The binder covers a patch of short helices and loops on a bacterial HNH domain-containing protein, a surface where lysines and small polar side chains lie beside exposed proline, leucine and methionine. It is a helical minibinder of 91 residues that initially meets the target through its second and third helices. All structures and outcomes here are computed, so better and worse refer to predictions and not to measured affinities.

Target sequence: MKKIFKMPTHVKITGRTSSITNAFVNGIIPVIEPTDEEIEDVLQTLGMDKEHITCVYCGNSYTEWDHFRPLVKNKMPTGYISEIHNLVPSCGKCNQSKGNMNWKTWMLGTAPLSPHSRQIPDIEYRIAKLEEFERHYTPVQLDFEKIVGTEIWKQHWENCRKLHSLMQESQKHSDTIKKLINVSINN

Starting binder sequence: GLDPDSEEYKEAVREQKKAVFDYKAKKAEELKNDPKKFMKALKEVYALQSEYIDSGEFTKEDFQDFKDFMNDLNDIGEPIEAEMKKEKAEQ

The two are predicted to dock like this:
């Protein structure tokens, strides 16, 4: 009977904690739309053009542009933003496997689906192109706290902390309610 | 009963696939302190994720919780991996 039946996923208030933290961090990071000329310049540096774009990390079909330098580290902004000199074409598998790792450490590391782990034959060529990209461009890196001021900055993270505390308190209350209901059903 | 081409059926199948992924990812997370079992479980999670990405039925938001978990590990483990790679290169 259990093999043909699966109880729907039990959802908790505190099960959203990571998602909320991500919103507080990512929600303040600027996005700058590139021009067609800026896109073409980056592609040329990467050995590509608008007619033939592949994943810079593995050479397969690209599906998105990956933030070359992570926007978030240790649950805080790195200062890098979403702008063309911090974006490279990537396939979904590479983007997911890389996550917030340094690009070269990941490419040569043992993570599942890293180019090294997949034995990508032209990995040295790809590393060389990405090193050229890294040398050629100076991406924007901002000191967000300095720009907005310490008080506004601290309030943002205090708001995040307060929300997490309320989620924990709410989860305890929810657990109490469920316990009382379960007692009623079992009696 | 449901028409296999209906949007209702397709969404039900997608929800089941998502639940399977979330379950496997959660089980892998519980193994994080056992490197051999963890790596084996991770390979299974990534293989399933790769299949789901190839299907086109899912977005990156569907995998965000797992990505967040891996990023948390990367925040801790990236310095350790760099040191191990450095030692290997010196052999």
């Amino acid at each position: 009977m259990k093999k043909i039946f699966k109880m729907p996923t039990h959802v908790k208030i505190t099960g959203r904690t990571s998602s909320i933290t991500n919103a507080f961090v990512n929600g303040i990071i600027p996005v700058i739309e590139p021009t067609d000329e800026e896109i073409e310049d980056v592609l040329q540096t990467l050995g590509m053009d608008k007619e033939h774009i592949t994943c810079v990390y593995c050479g397969n079909s690209y599906t998105e542009w990956d933030h070359f330098r992570p926007l978030v580290k240790n649950k805080m902004p790195t200062g890098y933003i979403s702008e063309i000199h911090n974006l490279v074409p990537s396939c979904g598998k590479c983007n997911q496997s890389k996550g917030n790792m340094n690009w070269k450490t990941w490419m040569l590391g043992t993570a599942p689906l890293s180019p090294h782990s997949r034995q990508i034959p032209d990995i040295e060529y790809r590393i060389a192109k990405l090193e050229e990209f890294e040398r050629h461009y100076t991406p924007v890196q901002l000191d967000f706290e300095k720009i907005v001021g310490t008080e506004i900055w601290k309030q943002h993270w205090e708001n995040c902390r307060k929300l997490h505390s309320l989620m924990q308190e709410s989860q305890k209350h929810s657990d109490t309610i469920k316990k009382l209901i379960n007692v009623s059903i079992n009696n | 009963g449901l028409d296999p081409d209906s949007e209702e059926y397709k969404e039900a199948v997608r929800e089941q696939k998502k639940a399977v992924f979330d379950y496997k990812a959660k089980k892998a997370e519980e193994l994080k302190n056992d490197p051999k079992k963890f790596m084996k479980a991770l390979k299974e999670v990534y293989a399933l994720q790769s299949e789901y990405i190839d299907s086109g039925e899912f977005t990156k938001e569907d995998f965000q919780d797992f990505k967040d978990f891996m990023n948390d590990l990367n925040d801790i483990g990236e310095p350790i991996e760099a040191e191990m790679k450095k030692e290997k290169a010196e052999q």

Each variant is made from and compared with the reference, the best design so far, which at first is the starting binder. Edited residues always belong to the binder.

Gln64 to Tyr with Asn71 to Ser, both in helix 3, ranks worse. In the reference, Gln64 only grazes target Asn22, while Asn71 rests against target Gly99 and Asn100 and hydrogen-bonds to the latter's backbone. Serine may be too short for that bond, or tyrosine too bulky for its site, but the variant cannot be placed reliably on the target and neither edit can be singled out.

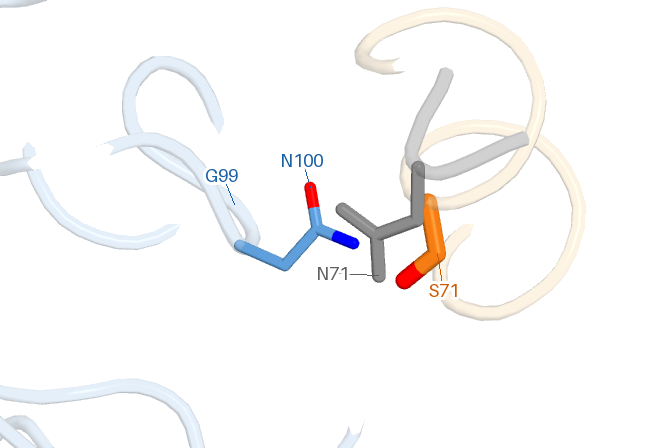
Asn71 to Ser near target Gly99 and Asn100, with the variant laid onto the reference pose, the old side chain in gray, the new one in orange and target residues in blue. Throughout, dashed lines are the polar contacts of just the one model drawn; the description keeps to bonds found in a majority of the models.

Phe69 to Asn, in helix 3, is predicted to bind far better and becomes the reference. Phenylalanine has no stable target contact, whereas asparagine hydrogen-bonds to target Ser18. The binder also shifts. Its Gln16, in helix 1, now meets target Pro8 and Thr9, while its Met39, Tyr46 and Gln49 give up packing against target Pro112, Leu113 and Gln96, respectively. Replacing a large ring with a polar amide probably lets the binder settle more favorably against this polar stretch.

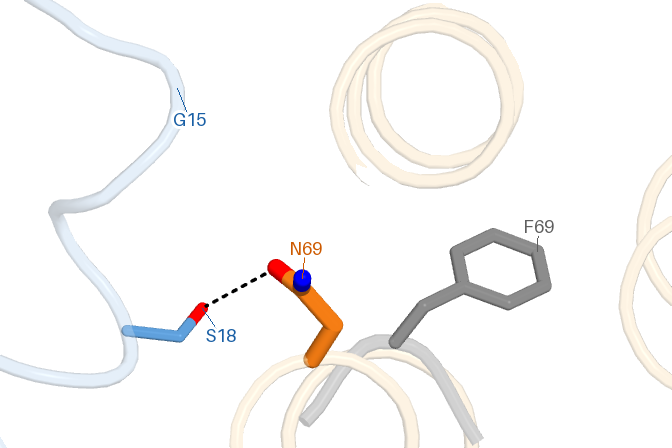
Phe69 to Asn, shown with target Gly15 and Ser18.

With Asp22 to Glu in helix 1 and Tyr46 to Ser in helix 2, the modelled interface deteriorates. Glu22 keeps the aspartate's packing against target Gly15 and Arg16 and its salt bridge to Arg16. Ser46, however, scarcely reaches target Ala111 and Pro112, which the tyrosine covers. Elsewhere, binder Asn71 gains contact with target Gly99, but hydrogen bonds to target Ser18 and Ser19 disappear. Lost packing at position 46 is a plausible cause, though the edits are not separated.

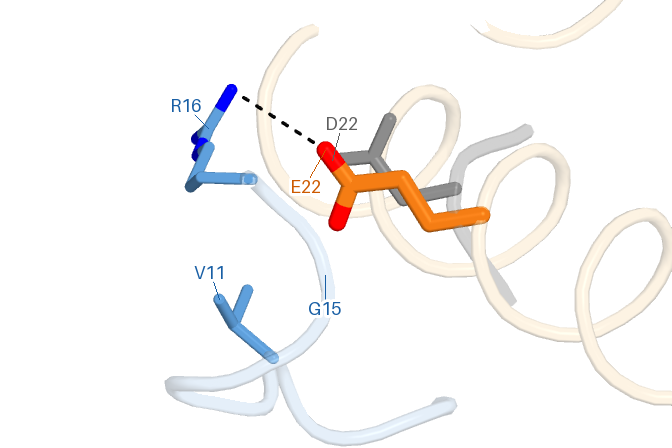
Asp22 to Glu, shown with target Val11, Gly15 and Arg16.

Tyr46 to Glu with Ser50 to Ala, both in helix 2, is predicted to improve binding, and the pair is carried forward. Glutamate still lies against target Ala111 and Pro112, suggesting that reach matters more here than an aromatic ring. Ser50 touches only target Leu113, whereas alanine also meets Pro112, and its methyl group suits these nonpolar partners. Binder Lys43 gains a hydrogen bond to target Thr110, and binder Ile53 and Asn71 pack against target Leu113 and Gly99, respectively. The credit belongs to the two edits jointly.

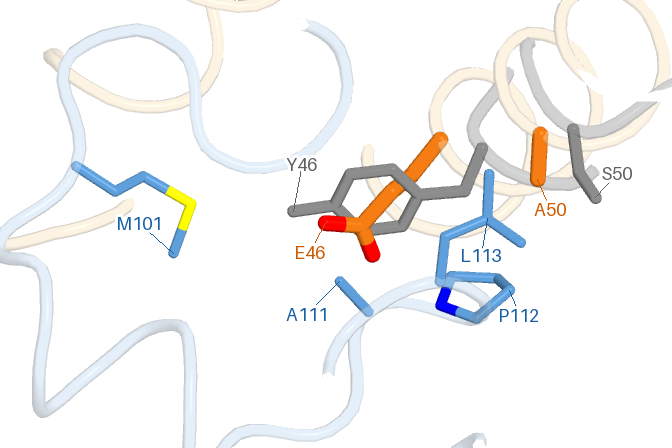
Tyr46 to Glu and Ser50 to Ala, shown with target Met101, Ala111, Pro112 and Leu113.

When Ala50 is changed to Tyr, predicted affinity falls sharply. Tyrosine touches the same target residues, Pro112 and Leu113, but distant contacts rearrange. Binder Ala19 leaves target Thr9, and binder Lys26 loses hydrogen bonds to target Thr17 and Ser18. New salt bridges to target Arg16 and Lys75 and a hydrogen bond to Gln96 do not compensate. The ring is probably too large for this spot and disturbs how the helices sit.

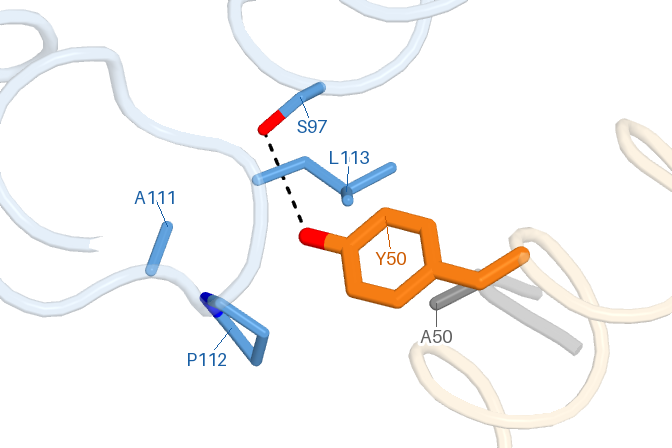
Ala50 to Tyr, shown with target Ser97, Ala111, Pro112 and Leu113.

Asp54 to Glu in helix 2, together with Phe63 to Leu in helix 3, ranks better and gives the new reference. Glu54 preserves the salt bridge to target Lys93 and, being one methylene longer, also reaches target Leu113. Leu63 packs against target Gln96 as the phenylalanine does. Binder Lys26 loses its bond to target Ser18, and binder Lys67 its contact with target Gln96. The added packing may explain the gain, although either edit could contribute.

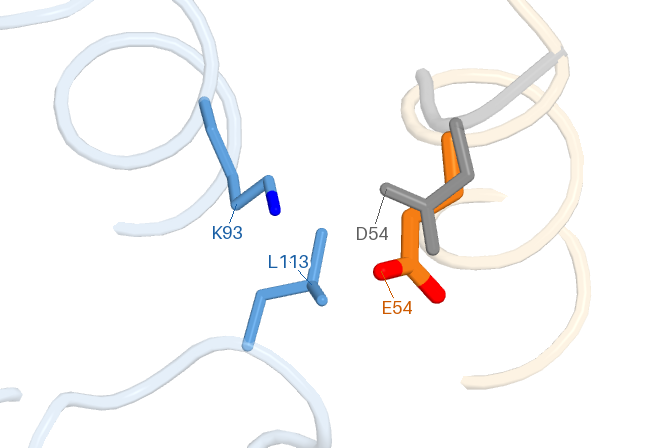
Asp54 to Glu, shown with target Lys93 and Leu113.

Glu29 to Asp, in helix 1, leaves predicted binding about the same and is not retained. The glutamate only brushes target Lys75 and the shorter aspartate has no consistent partner, so there appears to be little to lose.

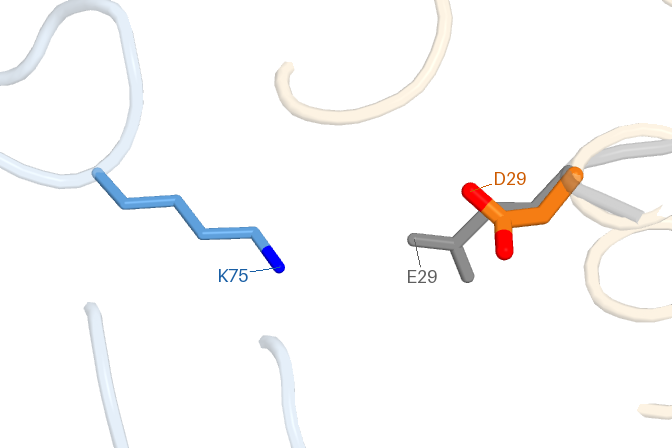
Glu29 to Asp, shown with target Lys75.

Lys26 to Glu, also in helix 1, ranks about level with the reference, which stays in place. The lysine has no persistent target contact at this stage, while glutamate forms a salt bridge to target Lys12. The new pairing brings no evident benefit, perhaps because exposed charges are already well satisfied by water.

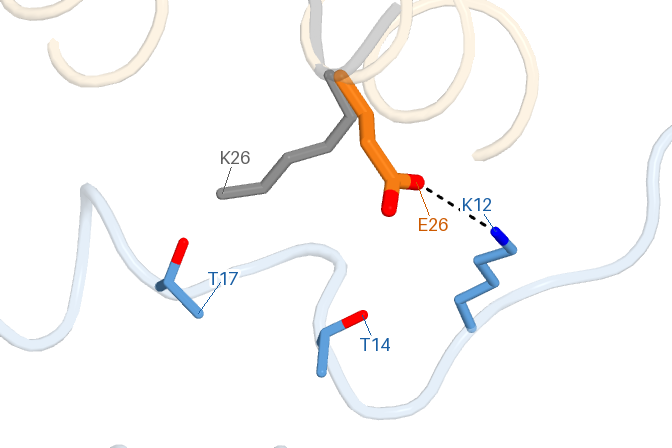
Lys26 to Glu, shown with target Lys12, Thr14 and Thr17.

Asp68 to Leu with Asp75 to Gly, both in helix 3, is predicted to impair binding severely. In the reference, Asp68 sits against target Ser18, Ser19 and Asn22 and hydrogen-bonds to Asn22. Asp75 forms a salt bridge to target Lys73 and hydrogen bonds to target Asn100 and the backbone of target Asn74. Neither replacement can supply these side-chain bonds, and glycine also tends to destabilize helices. The variant has no dependable modelled pose, which suggests that at least one of the aspartates anchors the binder.

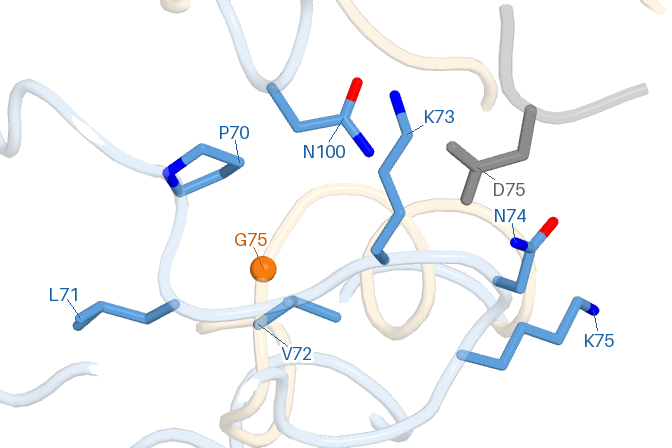
Asp75 to Gly, with the variant laid onto the reference pose, near target Lys73, Asn74, Lys75 and Asn100.

Changing Asp65 to Ser in helix 3 has little effect on predicted affinity, and the reference keeps its aspartate. Serine maintains the hydrogen bond to target Ser19 but gives up the salt bridge to target Arg16. That bridge seems dispensable, possibly because binder Asp22 pairs with the same arginine.

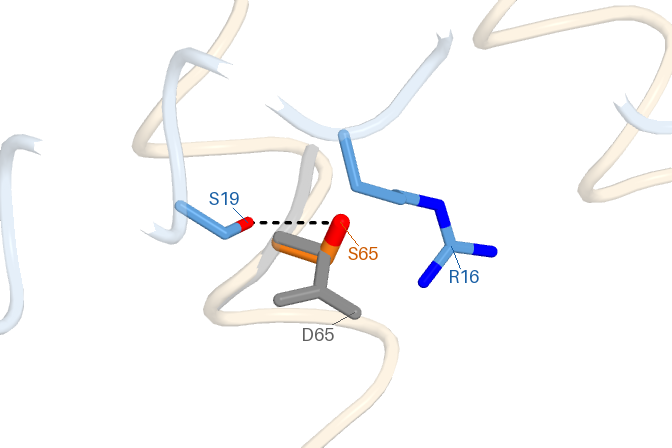
Asp65 to Ser, shown with target Arg16 and Ser19.

The variant combining Ala50 to Val in helix 2 and Asn74 to Tyr in helix 3 is predicted to bind worse. Both positions keep their target partners, Pro112 and Leu113 for valine and Met101 for tyrosine. However, binder Lys43 loses its bond to target Thr110, and binder Glu54 parts from target Lys93 and Leu113. These losses along helix 2 suggest that branched valine crowds the site, in line with tyrosine at position 50, but an effect of the edit at 74 cannot be excluded.

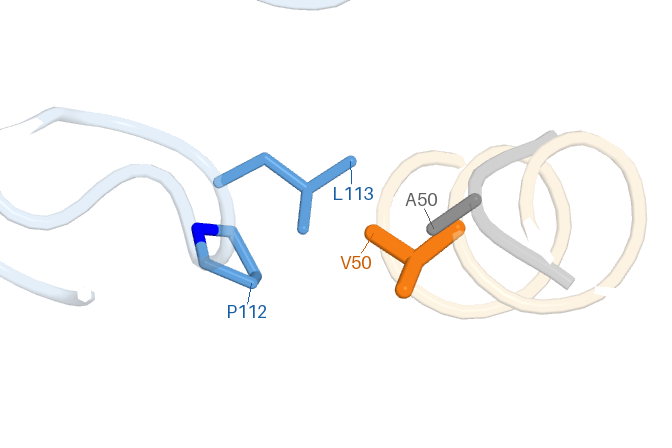
Ala50 to Val, shown with target Pro112 and Leu113.

Asn69 to Gln ranks about the same and is not adopted. The longer amide lies against target Ser18 without the asparagine's hydrogen bond. The earlier gain at this position may therefore owe more to removing phenylalanine than to that particular bond.

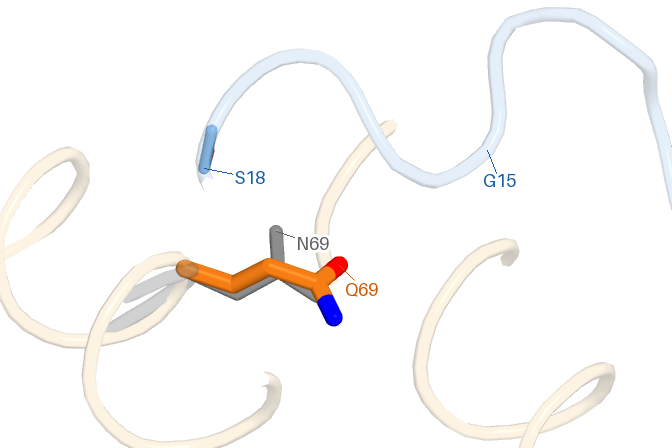
Asn69 to Gln, shown with target Gly15 and Ser18.

With Glu29 to Lys in helix 1 and Ala47 to Gly in helix 2, predicted binding is essentially unchanged, and neither edit is kept. Lys29 trades a marginal contact with target Lys75 for a hydrogen bond to target Ser18, while position 47 only skims target Pro112 in either form. Both sites look peripheral, although opposing effects could cancel.

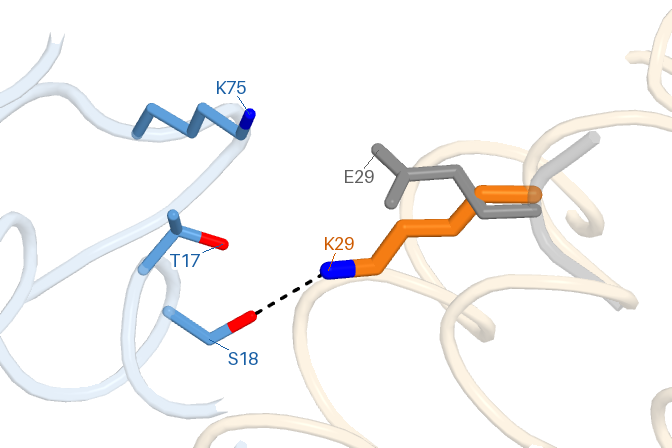
Glu29 to Lys, shown with target Thr17, Ser18 and Lys75.

Gln64 to His, in helix 3, makes no clear difference to the ranking, so the reference stands. The faint contact with target Asn22 vanishes, and binder Lys67 regains packing against target Gln96. Glutamine here seems to contribute little.

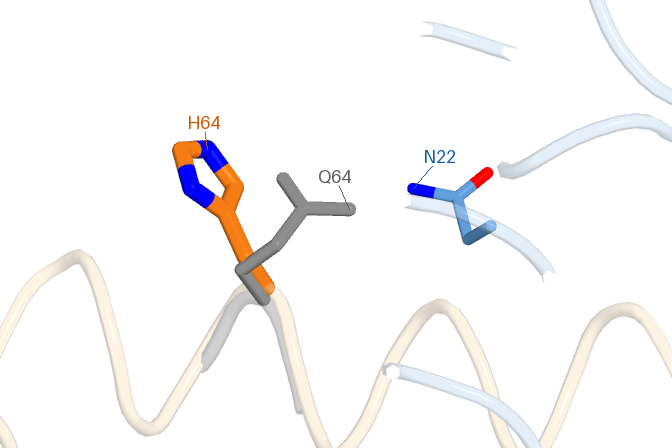
Gln64 to His, shown with target Asn22.

Gln16 to Glu in helix 1 with Asn71 to Asp in helix 3 is predicted to bind about as well as the reference and is not carried forward. Position 16 loosens from packing against target Pro8 and Thr9 to grazing them and Met7. Asp71 reproduces the asparagine's contacts with target Gly99 and Asn100, including the backbone hydrogen bond, suggesting that shape and hydrogen bonding matter more there than charge.

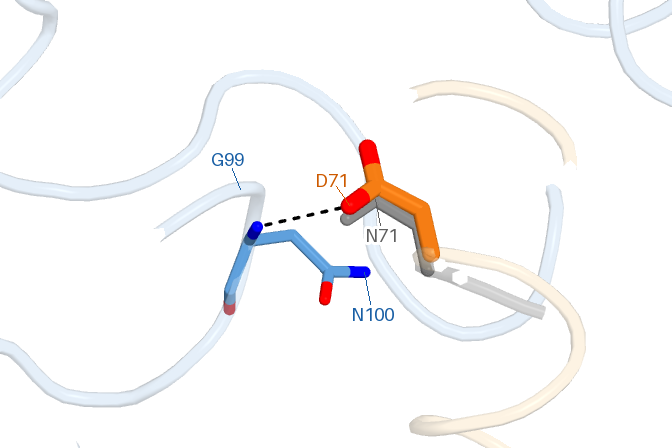
Asn71 to Asp, shown with target Gly99 and Asn100.

The best design overall carries Phe69 to Asn, Tyr46 to Glu, Ser50 to Ala, Asp54 to Glu and Phe63 to Leu. It ranks far better than the starting binder, and its interface is predicted with confidence.

Final binder sequence: GLDPDSEEYKEAVREQKKAVFDYKAKKAEELKNDPKKFMKALKEVEALQAEYIESGEFTKEDLQDFKDNMNDLNDIGEPIEAEMKKEKAEQ

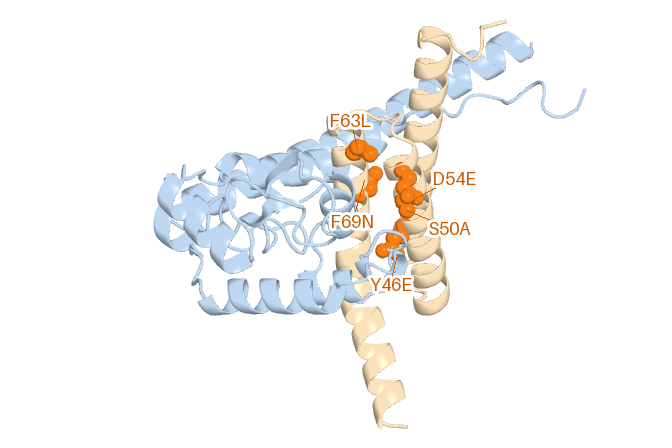
The whole final complex, with the target in pale blue, the binder in pale orange and side chains that differ from the start as orange spheres.

The predictions favor a binder with a polar, largely acidic face on helix 3. Asp68 engages target Asn22, Asp75 engages target Lys73, Asn74 and Asn100, and asparagine or aspartate at 71 meets the backbone of target Asn100. Position 69, beside target Ser18, does well with either asparagine or glutamine. On helix 2, the favored combination is a small alanine at 50 against target Pro112 and Leu113, a side chain at 46 long enough to reach target Ala111 and Pro112, and glutamate at 54 spanning target Lys93 and Leu113, accompanied by leucine at 63 in helix 3. Helix 1 adds an acid at 22 opposite target Arg16.

The predictions disfavor phenylalanine at 69, bulk at 50 and the joint loss of the aspartates at 68 and 75. Serine at 46 or 71 is also suspect, though each appears only alongside another edit. Charge changes at 26, 29 and 65 matter little, so an extra salt bridge is not by itself a reason to expect tighter binding.